# Substitutions in a nanobody designed against a Roseateles surface antigen domain-containing protein

Target, a surface antigen domain-containing protein from Roseateles (possibly a single domain of it): MTLGPPAQAAGWIAALKNTPAESFDDEDLQMFLAAGVKALNAEGTPEVVNWSNPATGAAGRFKELRRTETKDGRTCKRLQIWVSMKKWGEKSSVWMACKSEQGRWGLAAAK

Starting nanobody, numbered sequentially along the chain: DVQLVESGGGLVQPGGSLRLSCAASESIFRFVLLAWYRQGPGEQRELVAVIDSGGNTDYADSVKGRFTISRDNAKNMVYLLMSNLRPEDTAVYYCNRGTRKPWGQGTQVTVSS

Predicted starting complex, target first:
Amino acid sequence: MTLGPPAQAAGWIAALKNTPAESFDDEDLQMFLAAGVKALNAEGTPEVVNWSNPATGAAGRFKELRRTETKDGRTCKRLQIWVSMKKWGEKSSVWMACKSEQGRWGLAAAK
Amino acid sequence: DVQLVESGGGLVQPGGSLRLSCAASESIFRFVLLAWYRQGPGEQRELVAVIDSGGNTDYADSVKGRFTISRDNAKNMVYLLMSNLRPEDTAVYYCNRGTRKPWGQGTQVTVSS
């Protein structure tokens, strides 16, 4: 039984700083990361990926805004991320994610 | 609440090595993300390395190939092995379960040229 999300998790921490996600517990983080991986790995028509934890009130969603390929064949996605905690409202941010040759997504702030 | 205590910092020469330790007050088995951050003088805290519950790791570009994060679930320890240290690695280093407050006291690493 796998205990955690894929290695892509390292890139997500910057998206969580200075947001309600600073209150997320480990279960919240696991749900967040799983939803993010699902959104990034989607190959068909983009769908909004939602997640929530009723026990804590943590929630969020991911929306692919744009999908492109670089000239060397790497897939890049512009991704909007929302996070919320029941008392603290919702924050969103936009990120660029590109898939490496090894299949891992690297995340950077979008302009 | 879980306490994470950093140790192992010190003064080293450029090119030297140092291993930082992070001791947890309870089992780290369920922790989804464990990370090392650093904050240099007058700088914001930045992510250095992260390890997930499956043992997958990732690193800031500035430390790739020089730093190694690891976790020992049996001992409830997280480590940061730093090699080929540079003056710009001088910082207070912090261990954290993601980005959660409160932050520990950290451990000072000084690389003196």
């Amino acid at each position: 039984m796998t205990l955690g999300p894929p290695a892509q998790a390292a890139g997500w921490i910057a998206a969580l700083k200075n947001t309600p996600a600073e209150s997320f517990d480990d279960e919240d983080l696991q749900m967040f990361l799983a939803a993010g991986v699902k959104a990034l790995n989607a190959e068909g028509t983009p769908e909004v990926v939602n997640w929530s934890n009723p026990a804590t009130g943590a929630a969020g969603r991911f929306k692919e805004l744009r999908r492109t390929e670089t000239k060397d064949g790497r897939t890049c996605k512009r991704l909007q991320i929302w996070v919320s905690m029941k008392k603290w409202g919702e924050k969103s941010s936009v990120w660029m994610a590109c898939k490496s040759e090894q299949g891992r997504w690297g995340l950077a702030a979008a302009k | 609440d879980v306490q994470l205590v950093e140790s192992g910092g010190g003064l080293v020469q450029p090119g030297g090595s140092l291993r930082l330790s992070c001791a947890a007050s309870e089992s780290i088995f369920r922790f989804v993300l464990l990370a090392w951050y650093r904050q240099g003088p007058g700088e914001q805290r930045e992510l250095v390395a992260v390890i997930d519950s499956g043992g997958n790791t990732d690193y800031a570009d500035s430390v790739k190939g020089r730093f190694t994060i690891s976790r020992d679930n049996a001992k409830n320890m997280v480590y940061l092995l730093m090699s080929n240290l540079r003056p710009e690695d001088t910082a207070v280093y912090y261990c954290n379960r993601g980005t959660r407050k409160p932050w520990g006291q950290g451990t000072q690493v000084t690389v003196s040229s």

All structures and changes in binding described here come from computation, not from experiment.

## CDR1 and its neighbours

In round 1, p.Leu33Phe ranks better than the starting design. The binder's Leu33 lies against target Ile13 and Leu33; phenylalanine keeps both and also reaches target Ala9, probably filling this nonpolar helical surface more completely. Elsewhere, binder Thr99 meets target Lys17, while framework Arg45 and Leu47 lose their contacts with target Lys17 and Ile13. The variant becomes the incumbent, the best design so far, on which further substitutions are made.

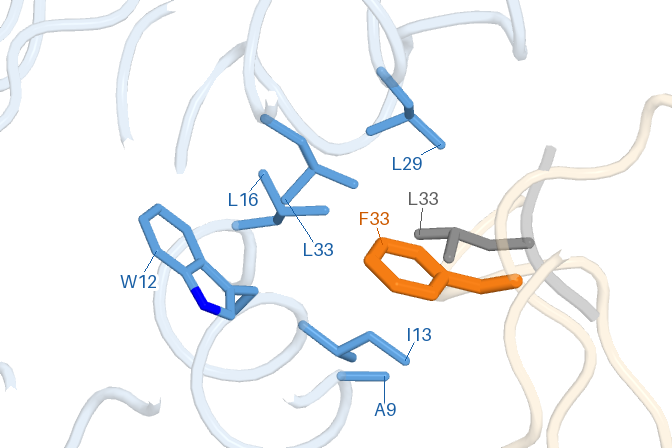
Binder p.Leu33Phe near target Ala9, Ile13 and Leu33, with the old side chain gray, the new one orange and target residues blue. Throughout, dashed lines are the polar contacts of just the one model drawn; the text goes by what most predictions agree on, which may be fewer bonds.

Round 2 tests p.Phe31Leu, which is predicted to bind more weakly than the incumbent. Either side chain touches target Asp26, but neighbouring binder Val32 loses its contact and backbone hydrogen bond with that aspartate. A new backbone hydrogen bond between binder Arg30 and target Gln30 apparently does not compensate. Phe31 is retained and may help shape the loop.

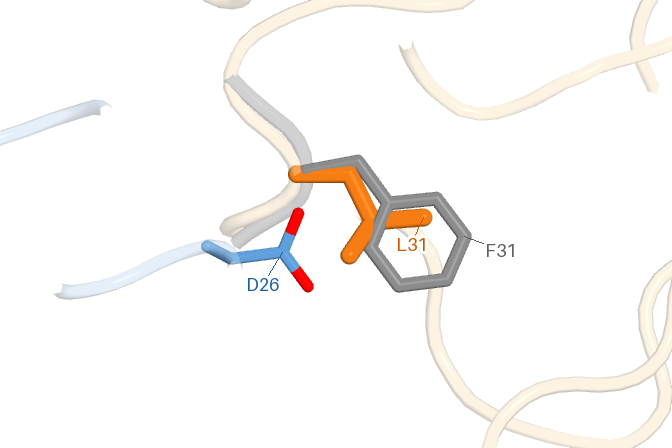
Binder p.Phe31Leu beside target Asp26.

Round 3 combines p.Val32Arg + p.Phe33Leu + p.Thr99Tyr, and predicted affinity is lower. Binder Arg32 gives up the valine's contacts with target Asp26, Leu29 and Gln30, including the backbone hydrogen bond, and instead touches target Leu33 and bonds to the Met1 backbone. Binder Leu33 misses target Leu33. In CDR3, Tyr99 adds target Glu22 to the existing Lys17 contact, and Lys101 forms a salt bridge with Glu22. The CDR1 losses may outweigh these gains, but the effects cannot be separated, and none of the substitutions is kept.

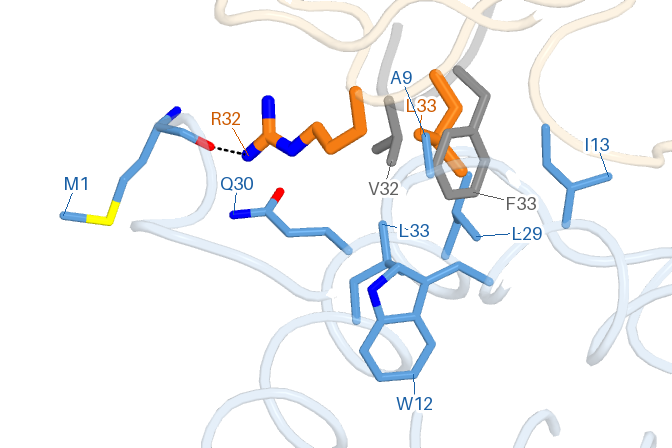
Binder p.Val32Arg + p.Phe33Leu near target Met1, Ile13, Leu29, Gln30 and Leu33.

## CDR2 and CDR3

In round 4, p.Asp52Pro + p.Asn56Ser + p.Thr99Val is predicted to stabilize the complex. In CDR2, Pro52 rests against target Ala9 where aspartate had no steady partner, while Ser56 loses the asparagine's contact with target Arg104. In CDR3, Val99 extends the threonine's contact with target Lys17 to Leu16 and Glu22. Binder Asp58 also gains a hydrogen bond to the target Ala10 backbone, and binder Lys101 a salt bridge with Glu22. Nonpolar side chains plausibly suit the surfaces at Ala9 and Leu16, although no single substitution can be credited. All three pass into the new incumbent.

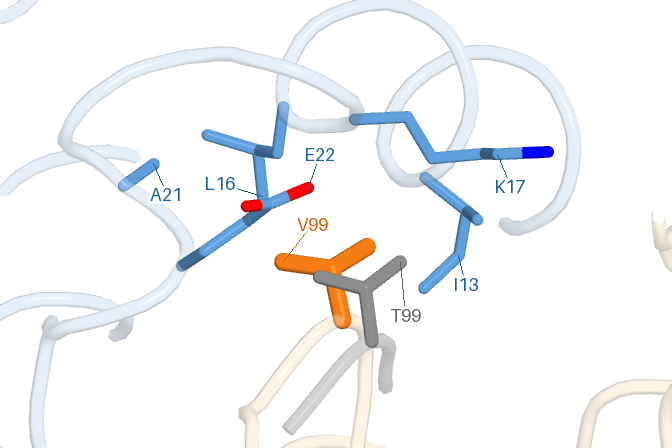
Binder p.Thr99Val near target Leu16, Lys17 and Glu22.

With p.Asp58Arg in round 5, the design ranks far worse. In the incumbent, CDR2 residue Asp58 touches target Gln8 and Ala10 and hydrogen-bonds to the Ala10 backbone; the variant cannot be placed reliably on the target. A short acidic side chain suits the exposed backbone amides at the start of a helix, whereas arginine cannot accept such bonds and might be repelled by target Arg104. Asp58 stays.

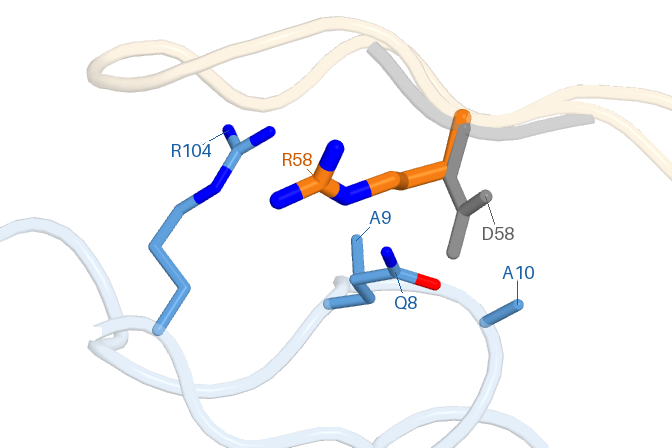
Binder p.Asp58Arg, laid onto the earlier design's pose, near target Gln8, Ala9, Ala10 and Arg104.

Round 6, p.Pro52Met, leaves predicted affinity about the same. Methionine touches target Ala9 as proline does, while binder Phe33 trades target Ala9 for Leu29. The site appears to accept either nonpolar side chain without rewarding extra length, and the incumbent keeps Pro52.

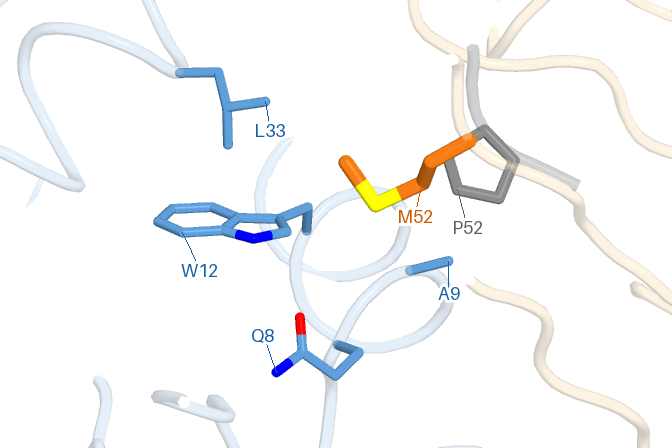
Binder p.Pro52Met near target Gln8, Ala9, Trp12 and Leu33.

The charge reversal p.Lys101Glu in round 7 is predicted to destabilize the complex. The CDR3 lysine forms a salt bridge with target Glu22, which the replacement glutamate only grazes. Exchanging an attractive pair for like charges probably explains the result, and Lys101 remains.

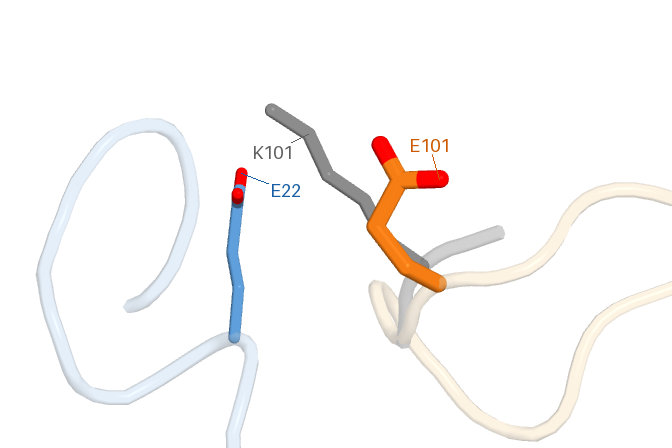
Binder p.Lys101Glu beside target Glu22.

In round 8, p.Gly54Trp is predicted to bind more tightly. The CDR2 glycine merely brushes target Pro5, whereas tryptophan lies against target Ala9, Trp12 and Leu33. Its broad ring likely covers hydrophobic surface left unused next to the patch occupied by binder Phe33. This variant becomes the incumbent.

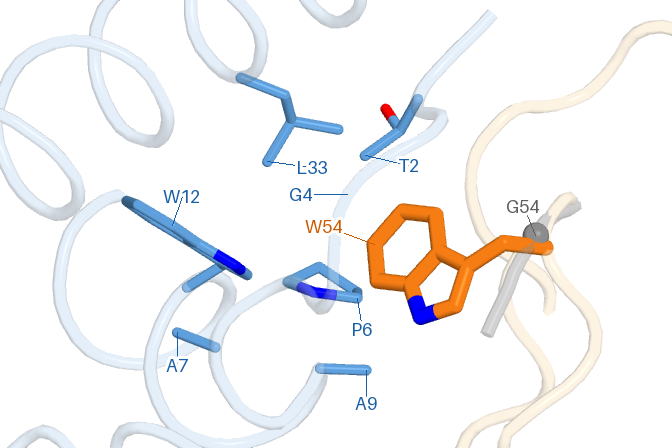
Binder p.Gly54Trp near target Ala9, Trp12 and Leu33.

## The hydrophobic face around target Ile13

Predicted affinity is far lower with p.Val99Ala in round 9. Binder Val99 contacts target Ile13, Leu16, Lys17 and Glu22, but alanine retains only a faint contact with Glu22. Binder Trp54 also loses target Trp12, Asp58 loses a hydrogen bond to the target Ala9 backbone, and Arg100 shifts from target Ser23 to Asp25. Removing the valine's methyl groups seems to leave a gap that unsettles the wider interface, so Val99 is kept.

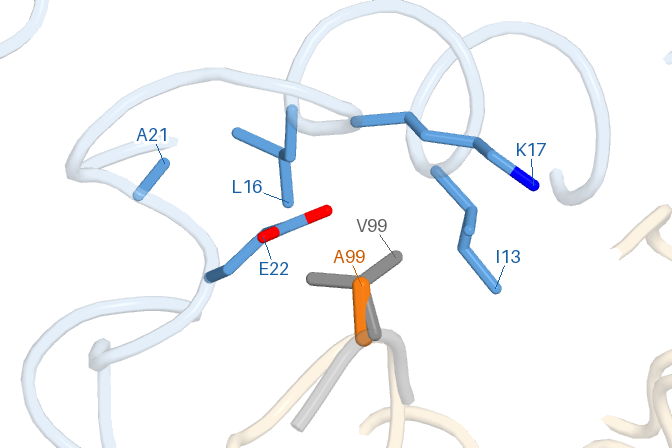
Binder p.Val99Ala near target Ile13, Leu16, Lys17 and Glu22.

Round 10 introduces p.Phe33Tyr, which ranks far worse. Binder Phe33 spans target Ala9, Ile13, Leu29 and Leu33, while tyrosine keeps only Ile13. Contacts of binder Leu47, Trp54 and Asp58 with target Ile13, Trp12 and Ala9, respectively, also disappear. The added hydroxyl probably finds neither room nor a polar partner in this site. The incumbent stands.

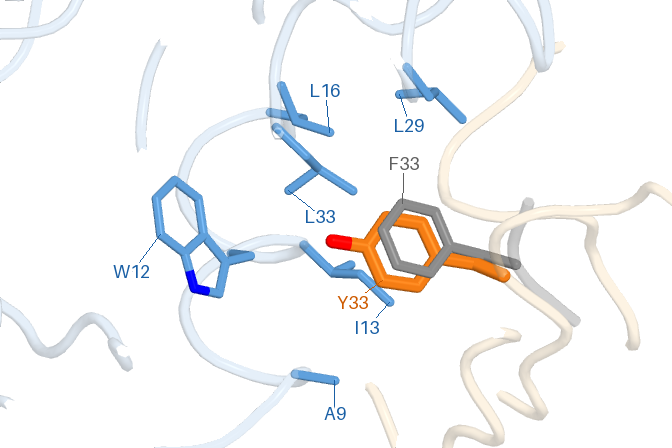
Binder p.Phe33Tyr near target Ala9, Ile13, Leu29 and Leu33.

## The CDR1 edge at target Asp26

In round 11, p.Phe31Glu is predicted to bind more weakly. Binder Phe31 now only skims target Asp26, and glutamate puts a like charge close to it. Binder Val32 again loses its contact and backbone hydrogen bond with Asp26, and Arg100 moves from target Ser23 to Asp25. Repulsion may add to the cost of removing the ring, and the substitution is dropped.

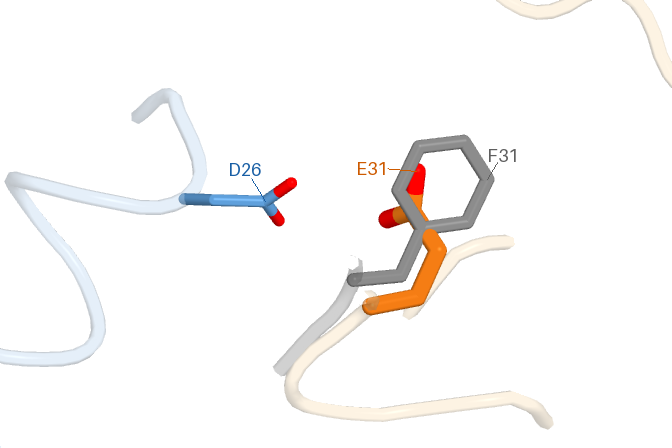
Binder p.Phe31Glu beside target Asp26.

Round 12 tests p.Phe31Arg, and predicted affinity is lower. Arginine turns the phenylalanine's marginal contact into a salt bridge with target Asp26, yet binder Leu47, Trp54 and Asp58 lose their respective contacts with target Ile13, Trp12 and Ala9. Since leucine, glutamate and arginine all rank below it, Phe31 may matter mainly for positioning CDR1; its own contacts do not explain the preference. It stays in the incumbent.

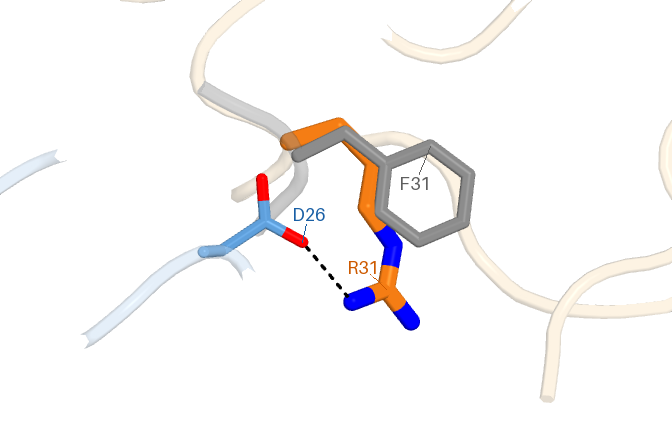
Binder p.Phe31Arg beside target Asp26.

## The central patch and the CDR3 tip

In round 13, p.Phe33Leu + p.Val99Phe + p.Lys101Arg ranks far worse. The incumbent's Phe33 and Val99 both meet target Ile13, and its Lys101 holds target Glu22 through a salt bridge and a hydrogen bond between backbones. The variant yields no dependable model of the complex. Leucine already ranked below phenylalanine at binder position 33, and a ring may crowd position 99, but the individual contributions are unresolved. None is carried forward.

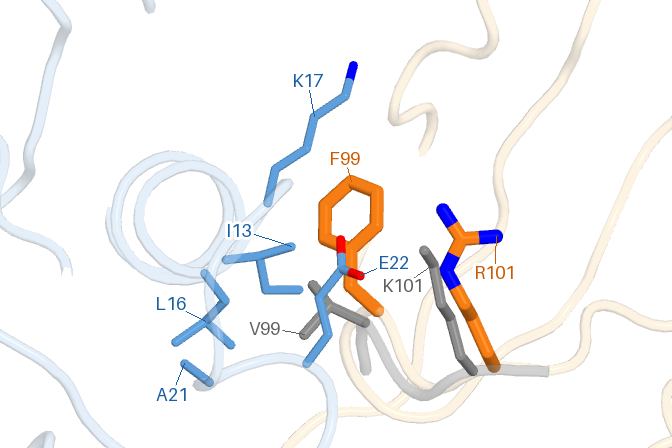
Binder p.Val99Phe + p.Lys101Arg near target Ile13, Leu16, Lys17 and Glu22.

Round 14, p.Phe33Trp, is predicted to destabilize the complex severely. Phenylalanine fits among target Ala9, Ile13, Leu29 and Leu33, whereas with tryptophan the binding geometry is uncertain. Together with the leucine and tyrosine variants, this suggests a snug site that a plain phenyl ring fills and a larger ring overfills. Phe33 is retained.

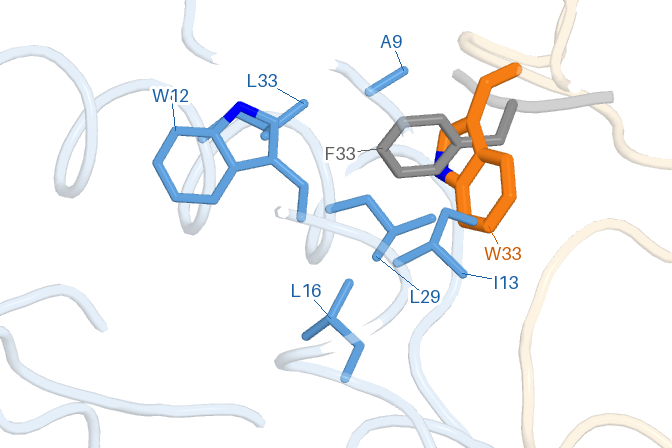
Binder p.Phe33Trp, laid onto the earlier design's pose, near target Ala9, Ile13, Leu29 and Leu33.

With p.Arg100Tyr in round 15, the nanobody is predicted to bind far more weakly. Binder Arg100 lies along target Ser23 and hydrogen-bonds to the Phe24 backbone, while tyrosine only grazes target Glu22 and Phe24. Binder Arg45, Leu47 and Trp54 also lose their contacts with target Lys17, Ile13 and Trp12. A flexible, positively charged hydrogen-bond donor probably suits this acidic stretch better than a rigid ring, and Arg100 remains.

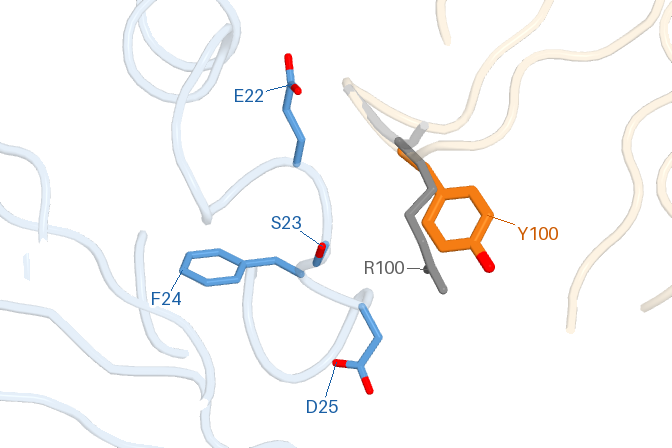
Binder p.Arg100Tyr near target Glu22, Ser23, Phe24 and Asp25.

In round 16, p.Val99Asp ranks far worse. Valine sits against target Ile13, Leu16, Lys17 and Glu22, but no trustworthy arrangement emerges with aspartate. Burying a carboxylate against nonpolar residues and beside Glu22 is likely costly, even with Lys17 nearby. The incumbent is unchanged.

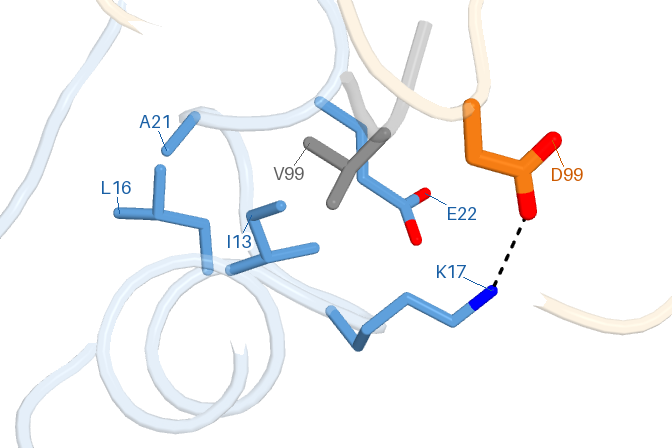
Binder p.Val99Asp near target Ile13, Leu16, Lys17 and Glu22.

## The whole interface

The best design is the round 8 incumbent, carrying p.Leu33Phe + p.Asp52Pro + p.Gly54Trp + p.Asn56Ser + p.Thr99Val. It ranks far better than the starting nanobody, and its interface is predicted with confidence.

Final nanobody: DVQLVESGGGLVQPGGSLRLSCAASESIFRFVFLAWYRQGPGEQRELVAVIPSWGSTDYADSVKGRFTISRDNAKNMVYLLMSNLRPEDTAVYYCNRGVRKPWGQGTQVTVSS

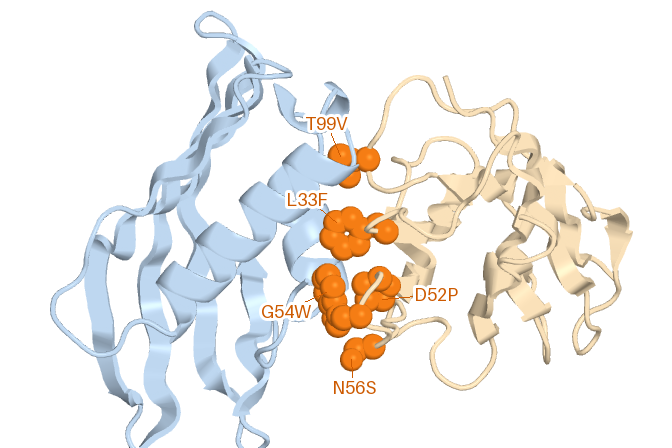
The final complex, with the target pale blue, the binder pale orange and side chains that differ from the start shown as orange spheres.

The predictions favor closely fitted nonpolar side chains over the target's helical face: phenylalanine at binder position 33 against Ala9, Ile13, Leu29 and Leu33, tryptophan at 54 against Trp12, and valine at 99 against Ile13 and Leu16. Proline and methionine serve about equally at 52.

Around this core, they favor binder Asp58 at the backbone of target Ala9 and Ala10, Arg100 at the Phe24 backbone, and Lys101 opposite Glu22. Binder Val32 and Arg97 engage target Asp26 in the model, though neither is varied alone, and Phe31 is preferred despite its slight contact.

The predictions argue against rings larger or more polar than phenylalanine at binder position 33, alanine or aspartate at 99, tyrosine at 100, and charge reversal at 58 or 101. They also caution against gaining a peripheral salt bridge while contacts on the hydrophobic face are lost.